Student: An isoleucine sits in a loop of this peroxiredoxin family protein from Intrasporangiaceae, with several binder side chains gathered around it. How does the binder meet that site?

The target sequence: MLPNGSPFPQLSLPTPGGDELVLPAATQGGYAVVLVYRGAWCPYCVGQLRSFATRHDLLMAENITTVALSADSRATARQTVQDLHIPFAVGCEADVPKVAKALECYTDPDMTFFQSSGFVLDTDGNIMLSLYSSGPIGRLGPADVSGFVNRRRDKNGATAS

The starting minibinder, 78 residues long: GIVLNYPEDVDIYVRLEDTGDGQYDVQVLDADGEPYDFDFIDEEDLEKTFDSYEEADKFAEEVFKKYDLKDLVKINLA

This is the structural model for those sequences.
Amino acid sequence: MLPNGSPFPQLSLPTPGGDELVLPAATQGGYAVVLVYRGAWCPYCVGQLRSFATRHDLLMAENITTVALSADSRATARQTVQDLHIPFAVGCEADVPKVAKALECYTDPDMTFFQSSGFVLDTDGNIMLSLYSSGPIGRLGPADVSGFVNRRRDKNGATAS
Amino acid sequence: GIVLNYPEDVDIYVRLEDTGDGQYDVQVLDADGEPYDFDFIDEEDLEKTFDSYEEADKFAEEVFKKYDLKDLVKINLA
Repeated sequence: MLPNGSPFPQLSLPTPGGDELVLPAATQGGYAVVLVYRGAWCPYCVGQLRSFATRHDLLMAENITTVALSADSRATARQTVQDLHIPFAVGCEADVPKVAKALECYTDPDMTFFQSSGFVLDTDGNIMLSLYSSGPIGRLGPADVSGFVNRRRDKNGATAS
Repeated sequence: GIVLNYPEDVDIYVRLEDTGDGQYDVQVLDADGEPYDFDFIDEEDLEKTFDSYEEADKFAEEVFKKYDLKDLVKINLA
């Protein structure tokens, strides 16, 4: 697992709109959640992305930006963004062997897709929280992210015990 | 005892959580993240706390395999 306090690895991924998603730079200046998902074929992934899309305005009001990424093709990622009305950046066509090595994510045995992982980043792009799943279920939810960030922000330095 | 049907469509996972206080919690949860009384899971396997990551990891892997759970989840909050 990547250690807390370390910078999130630099990644550059295409997006359906043609712009590149560059991490952690795209989220600097705010807190972030990075969702590594299995693919549009996974109902848990669709549910997760929908929940973050629904809660996006609340998270943004808390200075928390959502981004997501997978190995899905550009066309599949475009359909997902359209179907779920996703208002945040979705990286696609990830190089699974390279990205999974960098993030230390679980994958399928043939390294064609990521298993679910999630990362909460501070305003400088350093990791505050990581979740690694070996399968389809375990993942961050928007309430988990909001609660974690607000607890750390409100009790900054005062809750070191 | 009672012959129980395993709910084939119930998604259950084991979670190892490192809270950064020198303790490691291992817990069996349903897909909504709720602790659940599962009749087919021994009570001693539902939840346990360790002072060692190695012991917690070993226990979580054993529970994952013993009950053929769908997922092993590891969280670092430290």

Tutor: That is the target's Ile137. Beside it, the binder's fourth strand pairs backbone to backbone with the target, from Ser130 to Ser134. All structures and binding effects here are computed, not measured. Each step changes the incumbent, the best design so far. Substitutions are always in the binder, and their contact partners belong to the target.

Student: Take D71L with A78E. Asp71 hydrogen-bonds to Ser133, Ser134 and the Ile137 loop's backbone, while Ala78 grazes Asn4.

Tutor: The variant ranks far lower. The pose shifts, Leu71 lies against Leu131, Ser133 and Gly138, and Glu78 brushes Lys155 and Asn156. Losing the aspartate's hydrogen bonds probably hurts, though Glu78 may contribute.

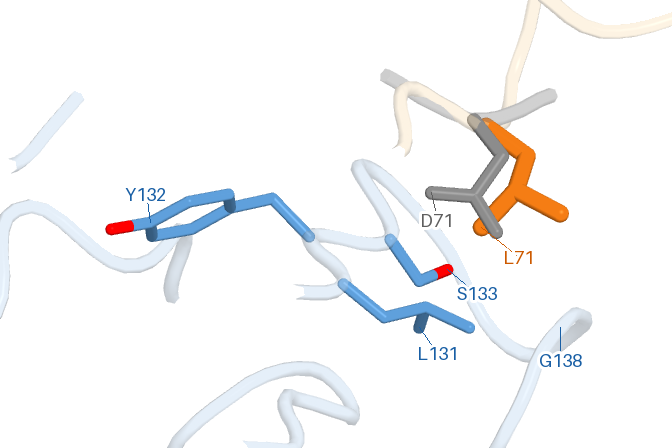
D71L near target Leu131, Ser133 and Gly138, with the old binder overlaid on the new pose (old side chain gray, new orange, target blue). Dashes in these pictures mark polar contacts in a single prediction; only those that persist from model to model count as bonds in the text.

Student: What about F64V and K70R? Phe64 skims Ser134, and Lys70 rests on Ile137.

Tutor: The ranking hardly moves, so the incumbent stays. Val64 has no lasting contact, and Arg70 still rests on Ile137, plausibly a fair substitute because it is also long and positive.

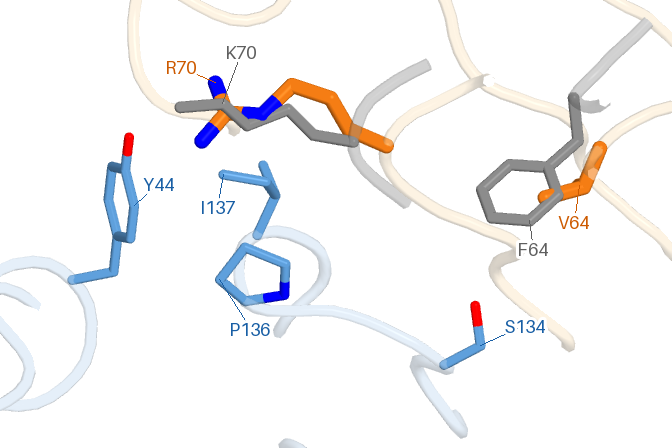
K70R and F64V with target Tyr44, Ser134, Pro136 and Ile137.

Student: And L72Y? Leu72 hydrogen-bonds to Ser134 through its backbone.

Tutor: This is a better predicted binder and becomes the incumbent. Tyr72 makes the same backbone bonds, so the contacts don't explain the gain.

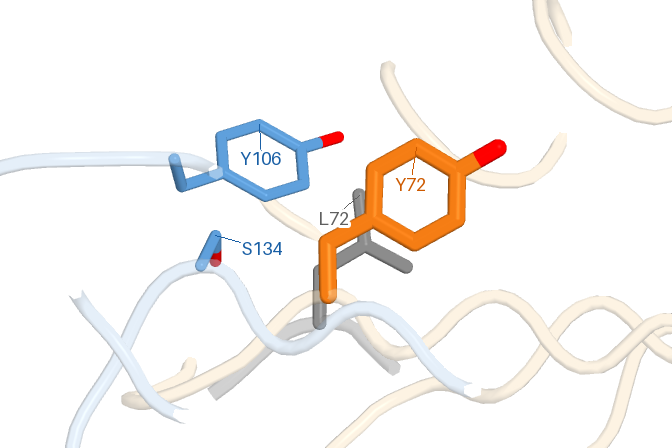
L72Y with target Tyr106 and Ser134.

Student: How does K70L fare, replacing the lysine on Ile137?

Tutor: The modelled interaction gets weaker, although Leu70 touches both Pro136 and Ile137. Lysine may suit this spot because it offers a greasy stem while its charged tip stays in water.

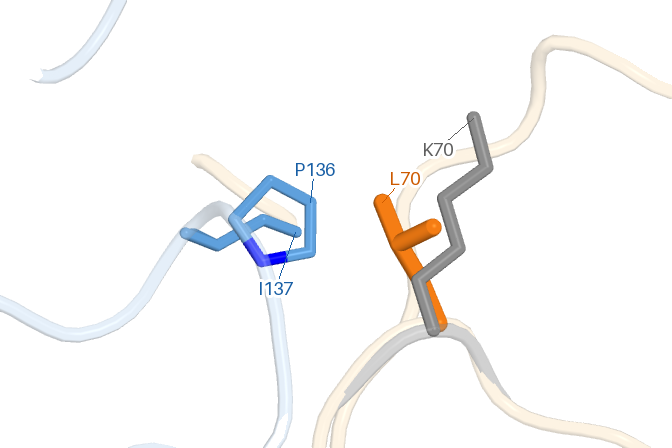
K70L with target Pro136 and Ile137.

Student: Now D11E with V73A. Asp11 hydrogen-bonds to Tyr44 and touches Ile137, and Val73 sits against Leu131 and Ser133.

Tutor: Together they are predicted to bind much more weakly. Glu11 keeps both partners, but Ala73 no longer reaches Leu131. Lost hydrophobic cover is a likely cause, though neither substitution is tested alone.

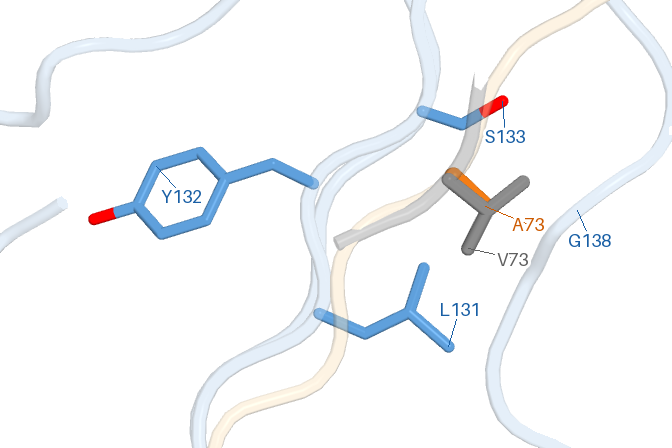
V73A with target Leu131, Ser133 and Gly138.

Student: What of N76Q and L77V? Asn76 hydrogen-bonds to Asn4 and pairs with Ser130. Leu77 contacts Leu129 and Phe148, its backbone bonding to Arg152.

Tutor: Predicted binding is about level, and neither is kept. Gln76 still pairs with Ser130 and leans on Met1 and Asn4. Val77 retains Leu129 and Phe148, while its backbone bonds to Asn4 instead. The pairing and hydrophobic contacts survive, which may be enough.

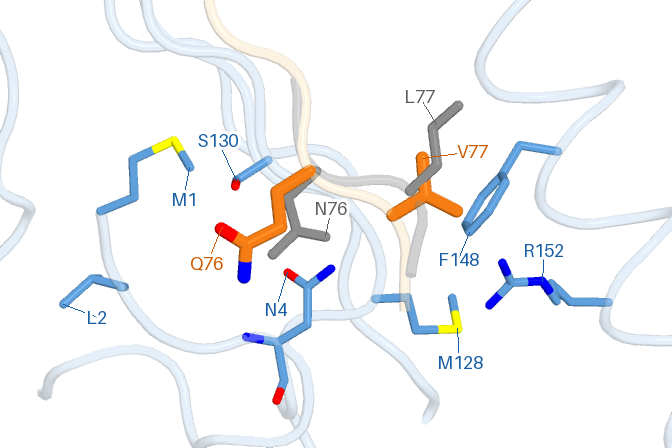
N76Q and L77V with target Asn4, Ser130, Phe148 and Arg152.

Student: Suppose D11E comes with Y72L, changing the aspartate on Tyr44 and Ile137 and the tyrosine paired with Ser134.

Tutor: That ranks far lower. Glu11 only grazes its partners, while Leu72 keeps the backbone bonds. Undoing the earlier tyrosine gain presumably costs something, and the lost Tyr44 hydrogen bond may add to it.

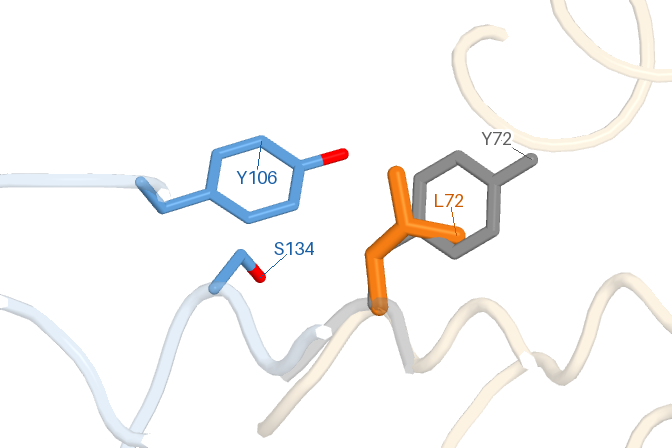
Y72L with target Tyr106 and Ser134.

Student: And K70F with A78V? Lys70 lies on Ile137, and Ala78's backbone now bonds to Asn4 and Arg152.

Tutor: The result is a much poorer predicted binder. Phe70 still meets Ile137. Val78 touches Asn4 and Arg152 without those hydrogen bonds, and the binder's Leu77 loses its bond to Arg152. Either the missing lysine or a disturbed strand end could be responsible.

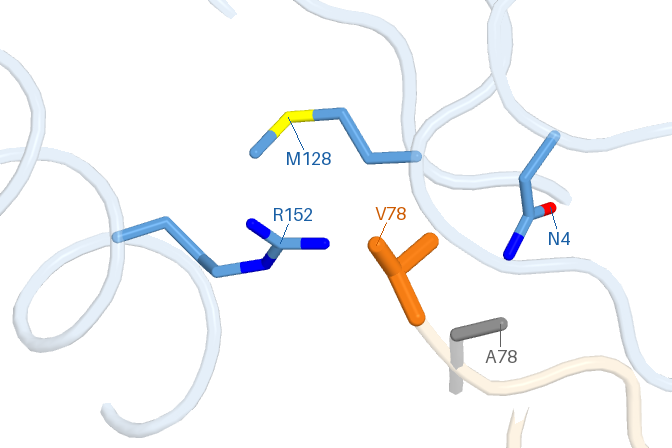
A78V with target Asn4, Met128 and Arg152.

Student: Consider D68K and D71S. Asp68 has no stable contact, while Asp71 bonds to Ser133 and the backbone of Gly135, Ile137 and Gly138.

Tutor: The modelled interaction gets stronger, and both are carried forward. Lys68 stays off the target. Ser71 keeps the bonds to Ser133 and Ile137's backbone, and the binder's Tyr13 and Val73 gain contact with Gly138. Serine may fit the loop without the cost of burying a charge, but the pair also makes the binder less negative, so credit is unresolved.

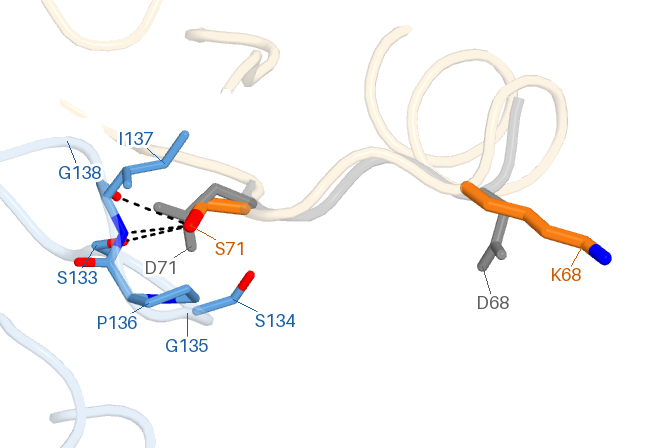
D71S and D68K with the target segment from Ser133 to Gly138.

Student: What happens with K70E and S71R? Lys70 now covers Pro136 and Ile137, and Ser71 has those loop bonds.

Tutor: The design ranks far lower, with no reliable placement on the target. Arginine may be too large for serine's niche, and the charge reversal next door could also hurt.

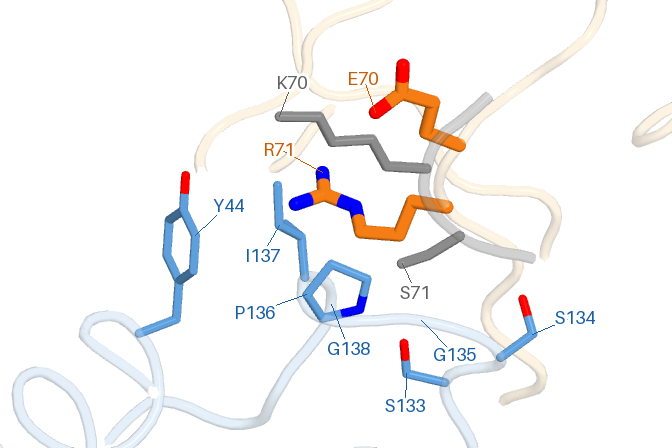
S71R and K70E with target Tyr44 and Ser133 through Gly138.

Student: How about I12F with K70W? Ile12 only brushes Ile137, and Lys70 contacts it and Pro136.

Tutor: They are predicted to bind more weakly. Phe12 remains marginal, while Trp70 keeps lysine's partners and adds Tyr44. As with leucine, more hydrophobic contact seems not to replace lysine, although Phe12 might also disturb the binder's fold.

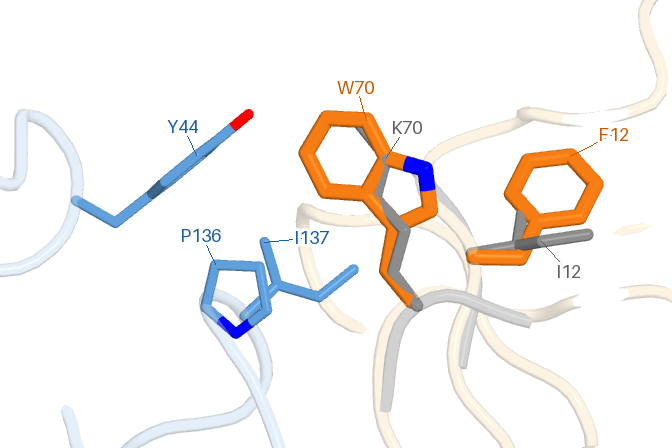
K70W and I12F with target Tyr44, Pro136 and Ile137.

Student: Then N76P, where asparagine bonds to Asn4 and pairs with Ser130?

Tutor: It is a far poorer predicted binder, and its position on the target is uncertain. Proline lacks a backbone NH and bends strands, so it probably breaks the pairing.

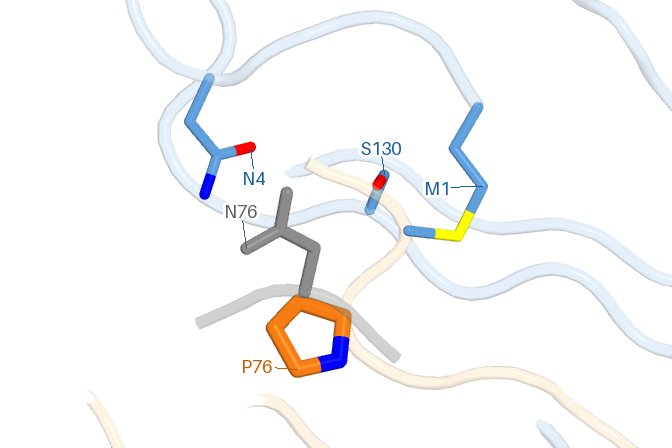
N76P overlaid on the incumbent's pose, with target Met1, Asn4 and Ser130.

Student: What about S71M and V73N? Ser71 bonds to Ser133 and Ile137, and Val73 contacts Leu131, Ser133 and Gly138.

Tutor: The modelled interaction gets much weaker, and no dependable pose emerges. Methionine lacks serine's hydroxyl, and asparagine would put a polar group against Leu131. Either could be enough.

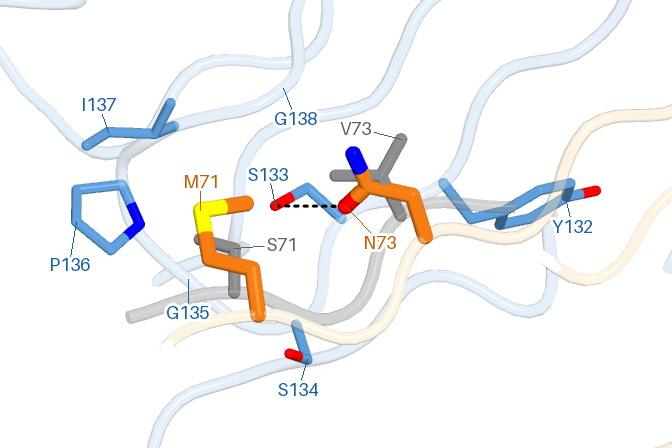
S71M and V73N with the target segment from Tyr132 to Gly138.

Student: And A78K alone? Ala78's backbone bonds to Asn4.

Tutor: It ranks lower. Lys78 touches Asn4, pairs with Met128 and bonds to Arg152 through its backbone, but the binder's Asn76 loses a bond to Asn4, and Leu77 its bond to Arg152. Perhaps this end accommodates larger side chains poorly.

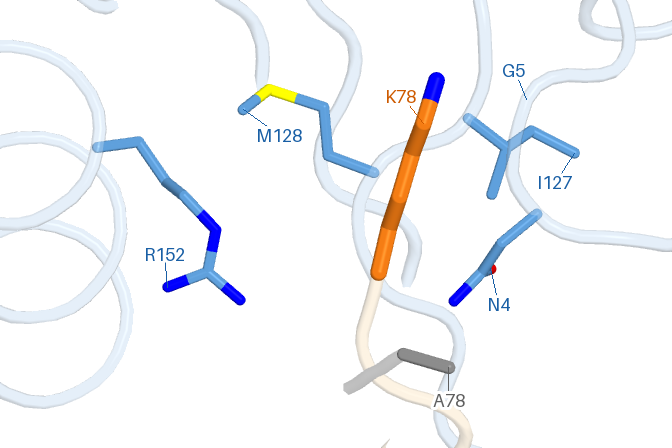
A78K with target Asn4, Met128 and Arg152.

Student: Take F40Y with N76Q. Phe40 makes no lasting contact, and Asn76 holds Asn4 and Ser130.

Tutor: The prediction is essentially unchanged, so the incumbent remains. Tyr40 stays clear of the target. Gln76 keeps the Ser130 pairing, touches Met1 and Asn4, and bonds to Leu2's backbone. This position appears to accept different polar side chains.

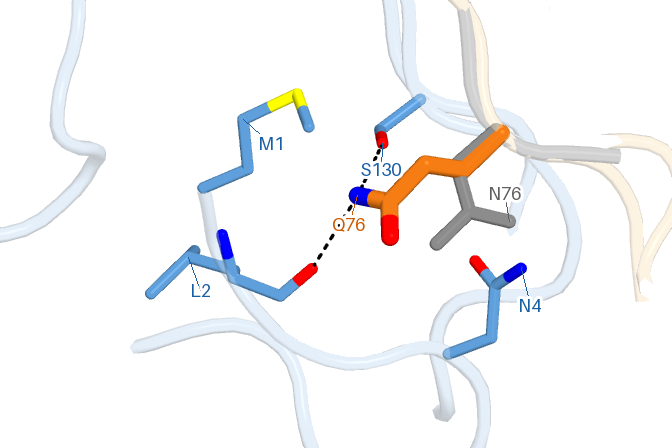
N76Q with target Met1, Leu2, Asn4 and Ser130.

Student: What does Y13L do? Tyr13 lies against Ile137 and Gly138.

Tutor: It ranks about the same and is not adopted. Leu13 loses Gly138 but keeps Ile137, suggesting that hydrophobic cover matters more here than the ring.

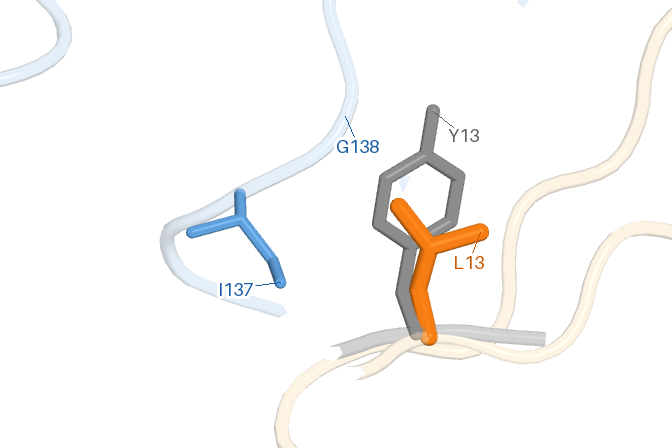
Y13L with target Ile137 and Gly138.

Student: And K74E? Lys74 touches Met1 and pairs with Tyr132.

Tutor: The variant is predicted to bind far more weakly, with no trustworthy pose. Glutamate could make the same backbone bonds, so I suspect the reversed charge, though the contacts show no salt bridge to explain it.

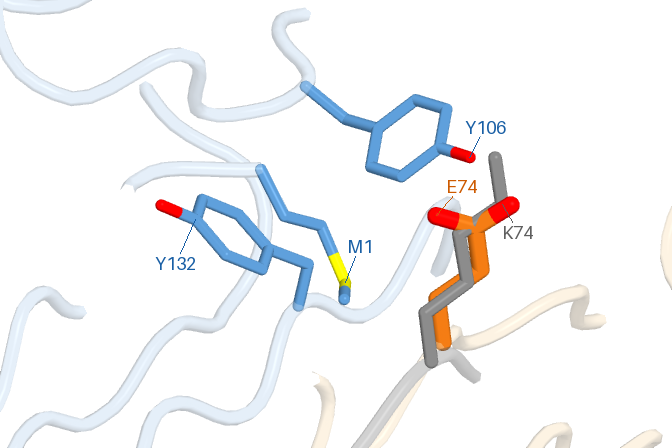
K74E overlaid on the incumbent's pose, with target Met1, Tyr106 and Tyr132.

Student: How do Y72L and I75E fare? Tyr72 pairs with Ser134, and Ile75 sits on Leu131.

Tutor: They rank far lower, and the binder cannot be placed with confidence. Leucine already supports this pose in the starting design, so a charge against hydrophobic Leu131 is the likelier culprit.

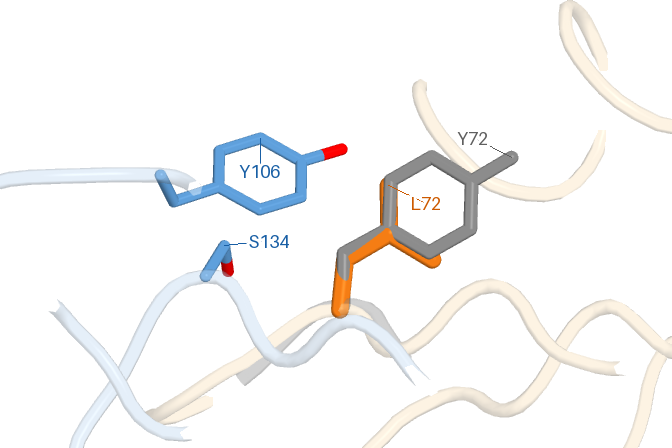
Y72L overlaid on the incumbent's pose, with target Tyr106 and Ser134.

Student: What about I75L with N76S? Ile75 contacts Leu131, and Asn76 bonds to Asn4 and Ser130.

Tutor: This pair is predicted to bind more tightly and becomes the incumbent. Leu75 reaches Leu129 as well as Leu131, Ser76 keeps both partners, and the binder's Ala78 now pairs with Met128. Broader hydrophobic cover and longer pairing may explain the gain, though the substitutions cannot be credited separately.

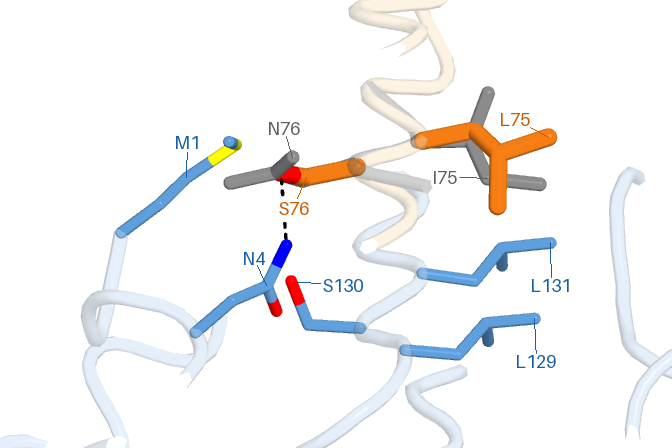
N76S and I75L with target Asn4, Leu129, Ser130 and Leu131.

Student: Which design comes out best overall?

Tutor: That one, carrying D68K, D71S, L72Y, I75L and N76S. It ranks far higher than the start, and its interface is predicted with confidence.

Its sequence: GIVLNYPEDVDIYVRLEDTGDGQYDVQVLDADGEPYDFDFIDEEDLEKTFDSYEEADKFAEEVFKKYKLKSYVKLSLA

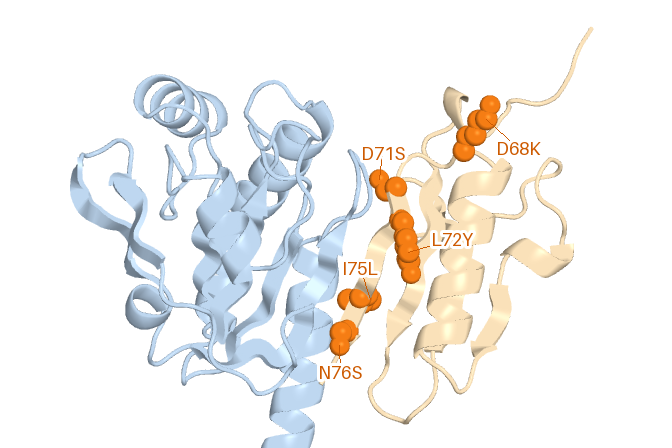
The final complex, with the target pale blue, the binder pale orange and the side chains that differ from the start as orange spheres.

Student: So what does this target want from a binder?

Tutor: The predictions favor an unbroken strand whose positions 72, 74, 76 and 78 pair with the target's Ser134, Tyr132, Ser130 and Met128. Between them, they favor hydrophobic side chains at 73, 75 and 77, covering the target's Leu131, Leu129 and Phe148. The Ile137 loop suits a small hydrogen-bonding residue such as serine at 71, lysine or arginine at 70, and tyrosine or leucine at 13, with the binder's Asp11 bonding to the target's Tyr44 nearby. Tyrosine is preferred at 72, lysine at 74, a neutral polar residue at 76 and alanine at 78.

The clearest things to avoid are proline at 76, glutamate at 74, leucine at 70 and lysine at 78. Paired substitutions also argue, less directly, against bulk at 71, aromatics at 70, glutamate at 11 or 75, and a smaller or polar residue at 73.